# A helical minibinder against a Campylobacterales chemotaxis protein

The target, a chemotaxis protein from Campylobacterales or one domain of it: MVILKSVRMLLEHIKAVEEDTINLSKESLLKLSAYLEKNNMEIDDDVAEALQYQDIISQQLSATIEAIDAVHKSLEIFDHAFNNDEKLAVESMDKLQDKLGKALTQAKEKRDAFSGHIHQNSDDDDAIEFF

The starting binder, 77 residues long: SIDDRIKKILAALIQLLIEEIEELGDIYQDIEKAWRELFDGDDDDDDDDEEEEEFEEEMEDLWDEAIDLIDQIMGED

No binding was measured here; every structure and outcome was a computed prediction.

The site lay along the target's helices. The binder's first helix began against a nonpolar patch around target Met93 and Leu100, passed target Ile14 and Glu18, and ended near target Tyr53 and Leu32. Its second helix ran back along target Val17, His13, Leu10 and Ile3. Below, residues are the binder's unless assigned to the target, and the template is the best design so far.

## The nonpolar faces of the two helices

The A12V variant was predicted to bind more weakly than the template. Ala12, in the first helix, had only grazed target Leu100 and Leu104, and the variant could not be placed reliably. Valine branches next to the backbone and suits helices less well than alanine, which may have mattered.

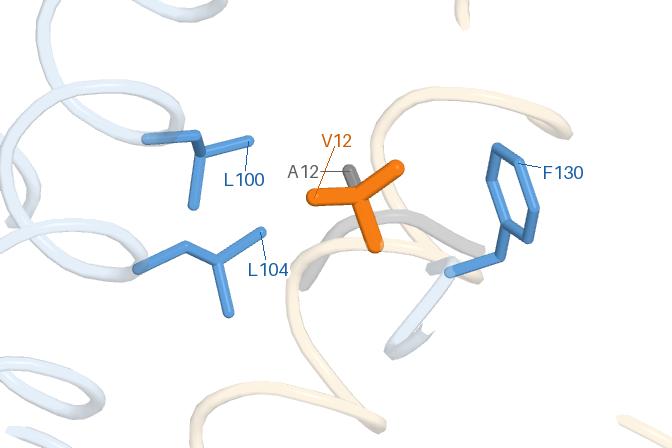
A12V beside target Leu100 and Leu104, with the old side chain gray, the new one orange and target residues blue. Only one of the repeated predictions is pictured each time, with dashes for its possible hydrogen bonds; the discussion ignores those that don't recur across predictions.

Had L16V+L24A+D30L been adopted, the target would have been held more weakly, by prediction. Leu16 had rested on target Val71, Ala103 and Leu104, Leu24 on target Val17 and Glu18, and Asp30 had hydrogen-bonded to target Tyr53. No dependable structure emerged, but shortening two leucines and removing a hydrogen-bonding group plausibly cost contact.

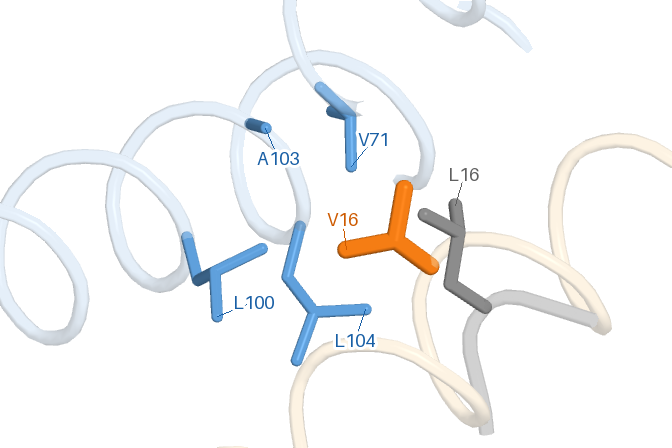
L16V among target Val71, Ala103 and Leu104.

Next to the template, L10I+E23P+L62V was predicted to bind worse. Leu10 and Glu23 had hardly reached the target, whereas Leu62, in the second helix, had sat against target His13, Ile14 and Val17. The new arrangement was uncertain. Either the shorter valine or the proline, which interrupts a helix's backbone hydrogen bonds, could have contributed.

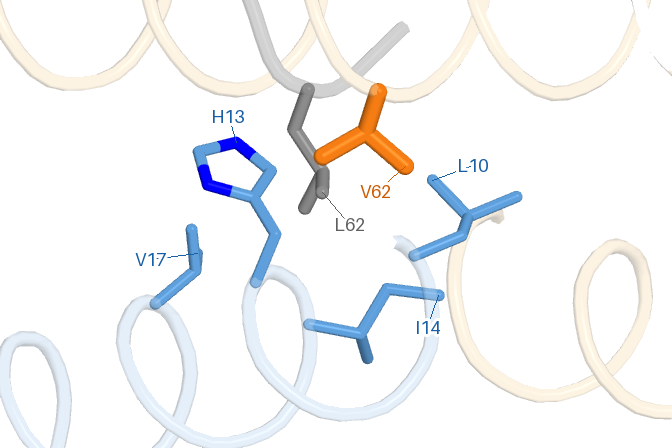
L62V facing target His13, Ile14 and Val17.

## The amino terminus and the middle of the first helix

With the template as the baseline, D3M greatly raised predicted affinity and was carried forward. Neither Asp3 nor Met3 touched the target consistently. Nearby, Ile2, Ile6 and Leu10 gained packing on target Glu86, Phe82 and Leu4, respectively, while the Arg5 hydrogen bond to target Gln97 and some packing by Ile9 and Gln15 disappeared. Direct contacts did not explain the gain, though removing a charge may have helped this end settle against a nonpolar surface.

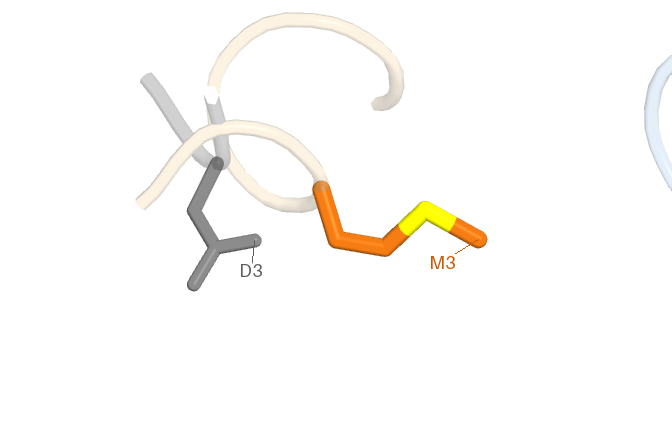
D3M, with the old binder laid onto the new pose and no target residue near enough to draw.

When I21M was modeled, the complex was strongly destabilized. Ile21 had met target Ile14 in the middle of the interface. The variant had no trustworthy placement, so it was only an inference that flexible methionine fitted there less well than compact isoleucine.

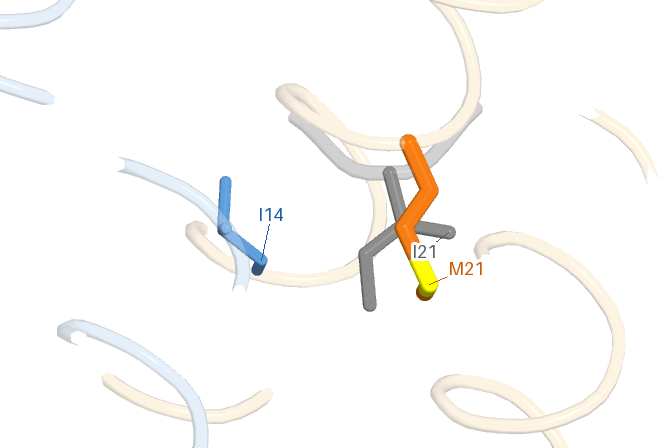
I21M beside target Ile14.

Once given I2F+E20D+E51D, the binder was predicted to bind far more loosely. Ile2 had leaned on target Glu86 and Val90, Glu20 had touched target Thr64 near the like charge of target Glu18, and Glu51 had brushed target Leu24. Both aspartates kept the charge with less reach, and phenylalanine added bulk, but without a reliable structure the cause stayed open.

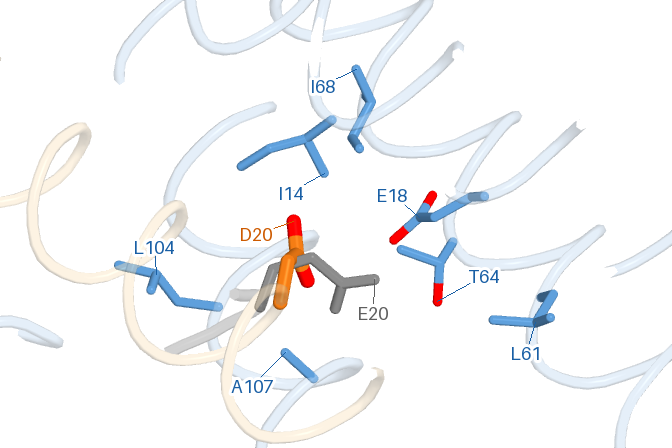
E20D near target Glu18 and Thr64.

## Both ends of the first helix

Set against the template, I2V+D30P+I73V was predicted to bind far more weakly. The valines trimmed side chains that had met target Glu86 and Val90 at position 2, and target Ile3 at position 73. Proline removed the group that had hydrogen-bonded to target Tyr53 and probably disturbed the helix, although the model was too uncertain to show this.

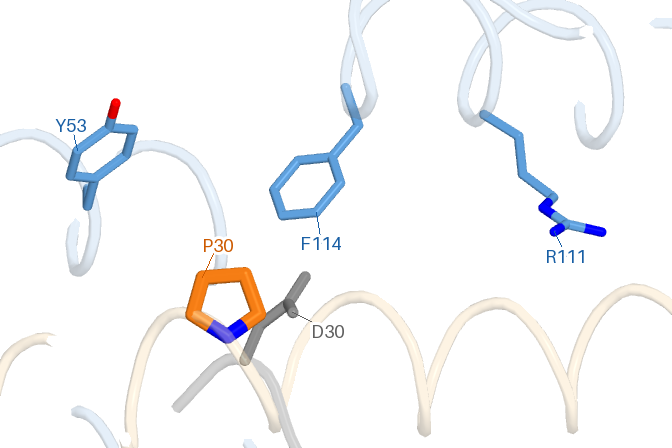
D30P near target Tyr53, Arg111 and Phe114.

With I6L+A34Q+D48L, the target was expected to be held more tightly, and this variant became the template. Ile6 had contacted target Phe78 and Phe82; Leu6 contacted target Met1, Leu4 and Phe78. Gln34 reached target Tyr53 where alanine had made no stable contact, while position 48 stayed disengaged. Met3 also settled on target Phe82, and Arg5 regained its hydrogen bond. A better fit at either end seemed plausible, but no single replacement could be credited.

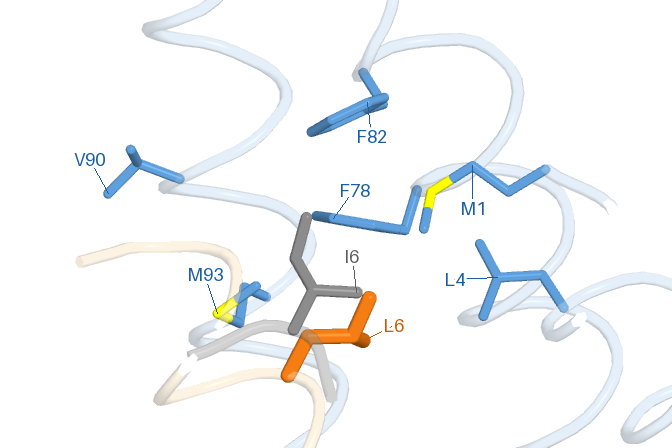
I6L among target Met1, Leu4, Phe78 and Phe82.

## The central surface and its flanks

Next to the template, L24W+I31M+L69W bound far worse in the prediction. Leu24 had fitted against target Glu18, Thr21 and Leu61, Ile31 against target Leu24, Ser25 and Ile57, and Leu69 against target Ser6, Val7 and Leu10. No clear binding mode remained, perhaps because the tryptophans overfilled spaces that leucine already suited.

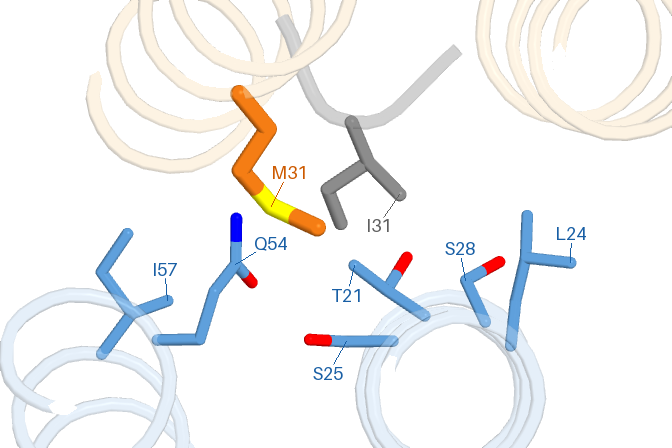
I31M beside target Leu24, Ser25 and Ile57.

Relative to the template, E19D+I27F+E58K sharply lowered computed affinity. Phe27 spread beyond target Ile57 to target Thr21, Ser25, Leu61 and Phe114. Lys58 traded a hydrogen bond to target His13 for a salt bridge to target Asp20, and Asp19 lost a faint contact with target Arg111. Meanwhile Glu20 and Asp30 lost packing, suggesting that the new contacts came at the expense of the surrounding fit.

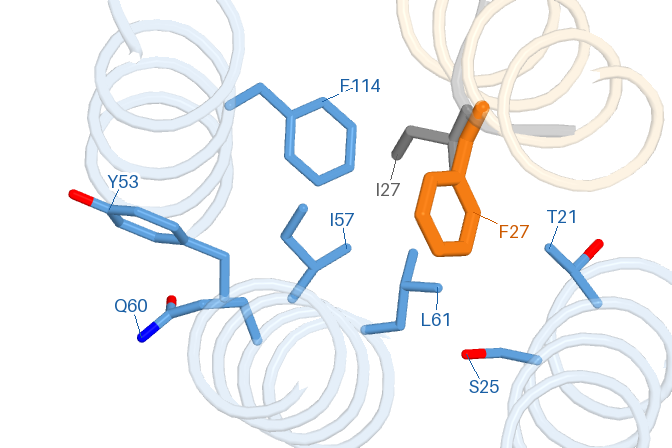
I27F among target Thr21, Ile57, Leu61 and Phe114.

## Around target Met93 and Leu100

When I2M+R5L+A66I was modeled, the complex was destabilized. Leu5 still touched target Met93 but could not reproduce arginine's salt bridge to target Asp94 or hydrogen bond to target Gln97. Met2 moved from target Met93 to target Phe82, Glu86 and Val90, and Ile66 engaged target Leu10 more fully. The added nonpolar contact apparently did not offset the losses, which included packing by Met3 and Leu6.

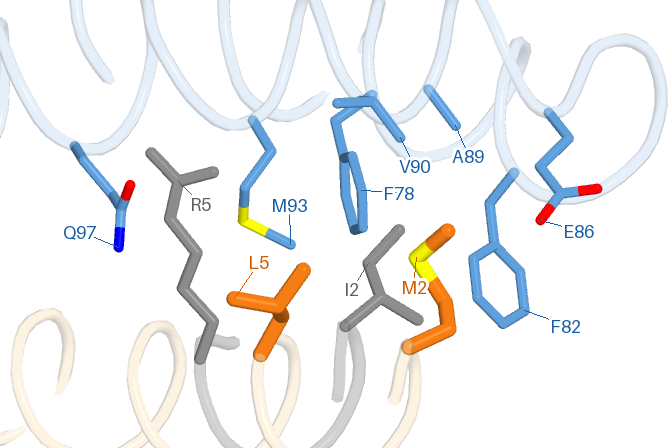
I2M and R5L near target Phe82, Val90, Met93 and Gln97.

Carrying L13F+I14D+L62I, the binder was predicted to bind far more loosely. Leu13 had lain against target Val71 and Leu100, Ile14 had skimmed target Val7, and Leu62 had covered target His13, Ile14 and Val17. The new contacts could not be established. A charge beside nonpolar surface, a bulkier ring and altered branching were all possible causes.

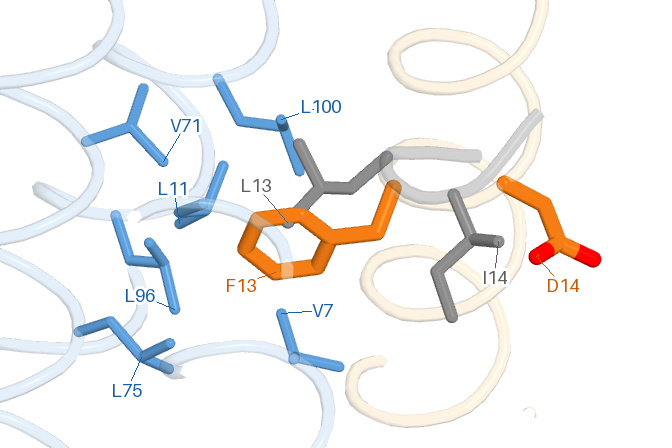
L13F and I14D near target Val7, Leu11, Val71 and Leu100.

## Polar edges and aromatic contacts

The E20D+I31S+W35T variant was predicted to bind more weakly than the template. Asp20 lost glutamate's packing and its salt bridge to target Lys110, yet stayed near the negative target Glu18. Ser31 only grazed target Gln54 and Ile57, where isoleucine had packed firmly, and Thr35 kept little of tryptophan's contact with target Ser28 and Lys31. Together, the smaller side chains probably covered too little surface.

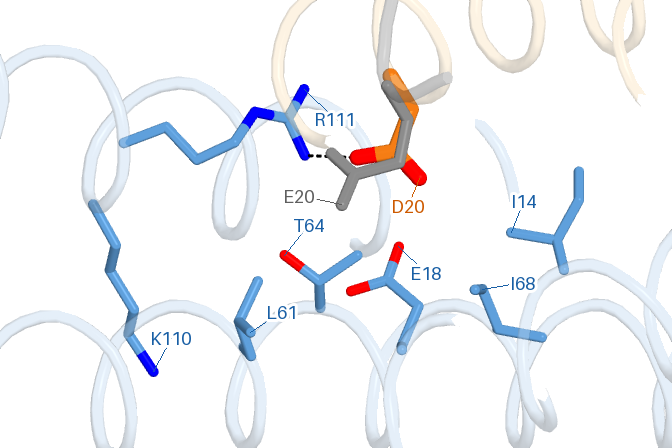
E20D near target Glu18, Thr64 and Lys110.

Had A12E+L16F+E23D been adopted, the predicted hold on the target would have been about the same, so the template stayed. Glu12 lay along target Leu100 and Leu104, Phe16 exchanged target Leu100 for target Ala107, and Asp23 formed salt bridges with target Lys110 and Arg111. Glu20 lost its packing, and gains and losses may have canceled.

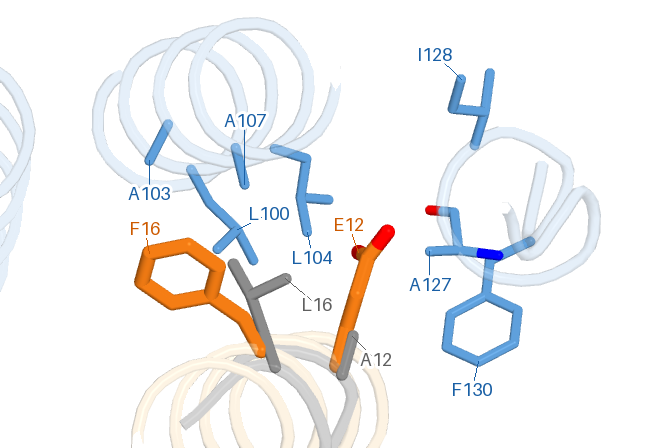
L16F and A12E beside target Leu100, Leu104 and Ala107.

Next to the template, L6W+E19Y+W35E was expected to bind worse. Trp6 kept target Leu4 and Phe78 but lost target Met1, and Met3 came away from target Met1 and Phe82. Tyr19 gained packing on target Ala107 and Arg111, while Glu35 hydrogen-bonded to target Ser28 but no longer covered target Lys31. Crowding at position 6 or the missing ring at 35 could have been responsible.

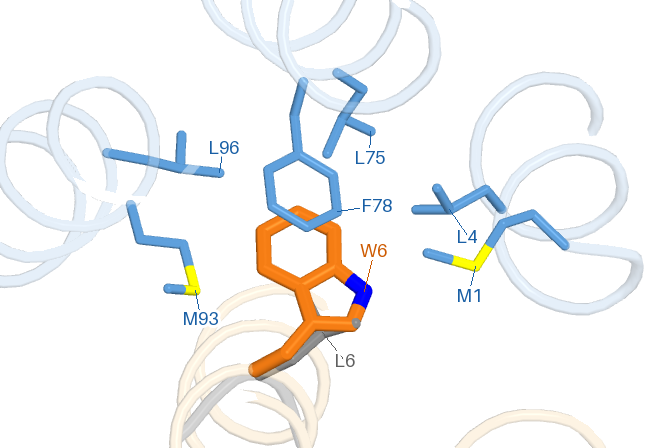
L6W near target Met1, Leu4 and Phe78.

## The turn and the first helix's leucines

With the template as the baseline, D30R+F39M+E51K raised predicted affinity and was carried forward. Arg30 gave up the hydrogen bond to target Tyr53 but still lay against it, and formed a salt bridge with target Glu49. Lys51 turned a like-charge approach to target Glu27 into another salt bridge. In the turn, Met39 touched target Lys31, Leu32 and Tyr35, where phenylalanine had met only the tyrosine. Charge matching and broader packing may both have helped.

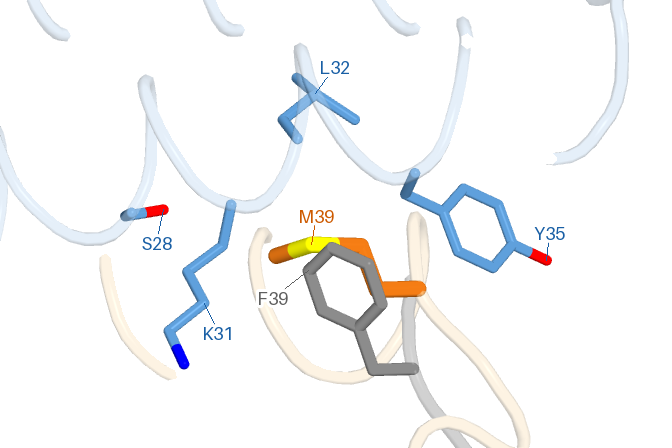
F39M beside target Lys31, Leu32 and Tyr35.

When L6M+L13F+L38V was modeled, the complex was destabilized. Met6 exchanged target Met1 for target Met93, and Phe13 added target Val7 and Leu11. Val38 kept target Leu32 but fell short of target Asp46 and Val47. The Arg30 salt bridge and some packing by Ile9 and Leu10 also vanished, suggesting a poorer fit along the helix.

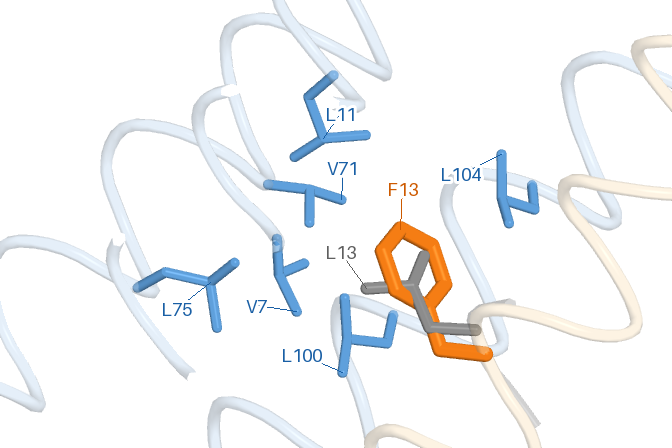
L13F among target Val7, Leu11, Val71 and Leu100.

## The whole interface

The best design carried D3M+I6L+D30R+A34Q+F39M+D48L+E51K and was predicted to bind far better than the start, with a confidently modeled interface.

Its sequence: SIMDRLKKILAALIQLLIEEIEELGDIYQRIEKQWRELMDGDDDDDDLDEKEEEFEEEMEDLWDEAIDLIDQIMGED

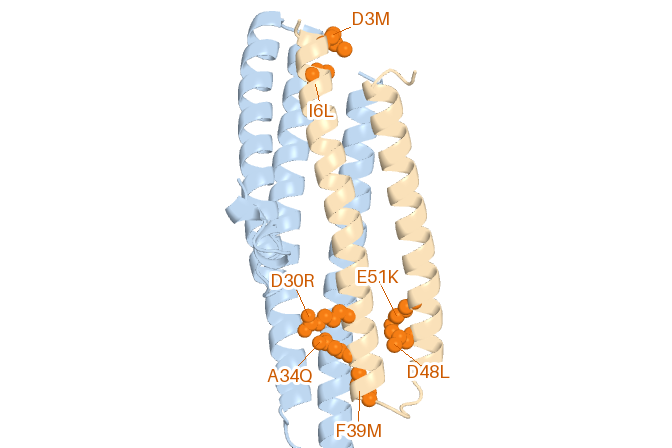
The final complex, with the target pale blue, the binder pale orange and side chains changed from the start as orange spheres.

The predictions favored a long nonpolar face built mostly from medium-sized side chains. Met3 and Leu6 covered the patch around target Met1, Phe78 and Phe82. Ile9, Leu13, Leu16, Leu17, Ile21, Leu24, Ile27 and Ile31 continued the face, with Leu62 and Leu69 alongside and Trp35, Leu38 and Met39 near the turn. At the edges, the favored design paired opposite charges: Arg5, Arg30 and Lys51 with target Asp94, Glu49 and Glu27, and Glu19 with target Arg111.

Only the preferences for methionine over aspartate at 3, alanine over valine at 12 and isoleucine over methionine at 21 were isolated. The combined variants argued more tentatively against helical prolines, shortened packing residues, a charge at 14, and larger aromatic rings at 6, 13, 24, 27 or 69, even where a ring reached more of the target.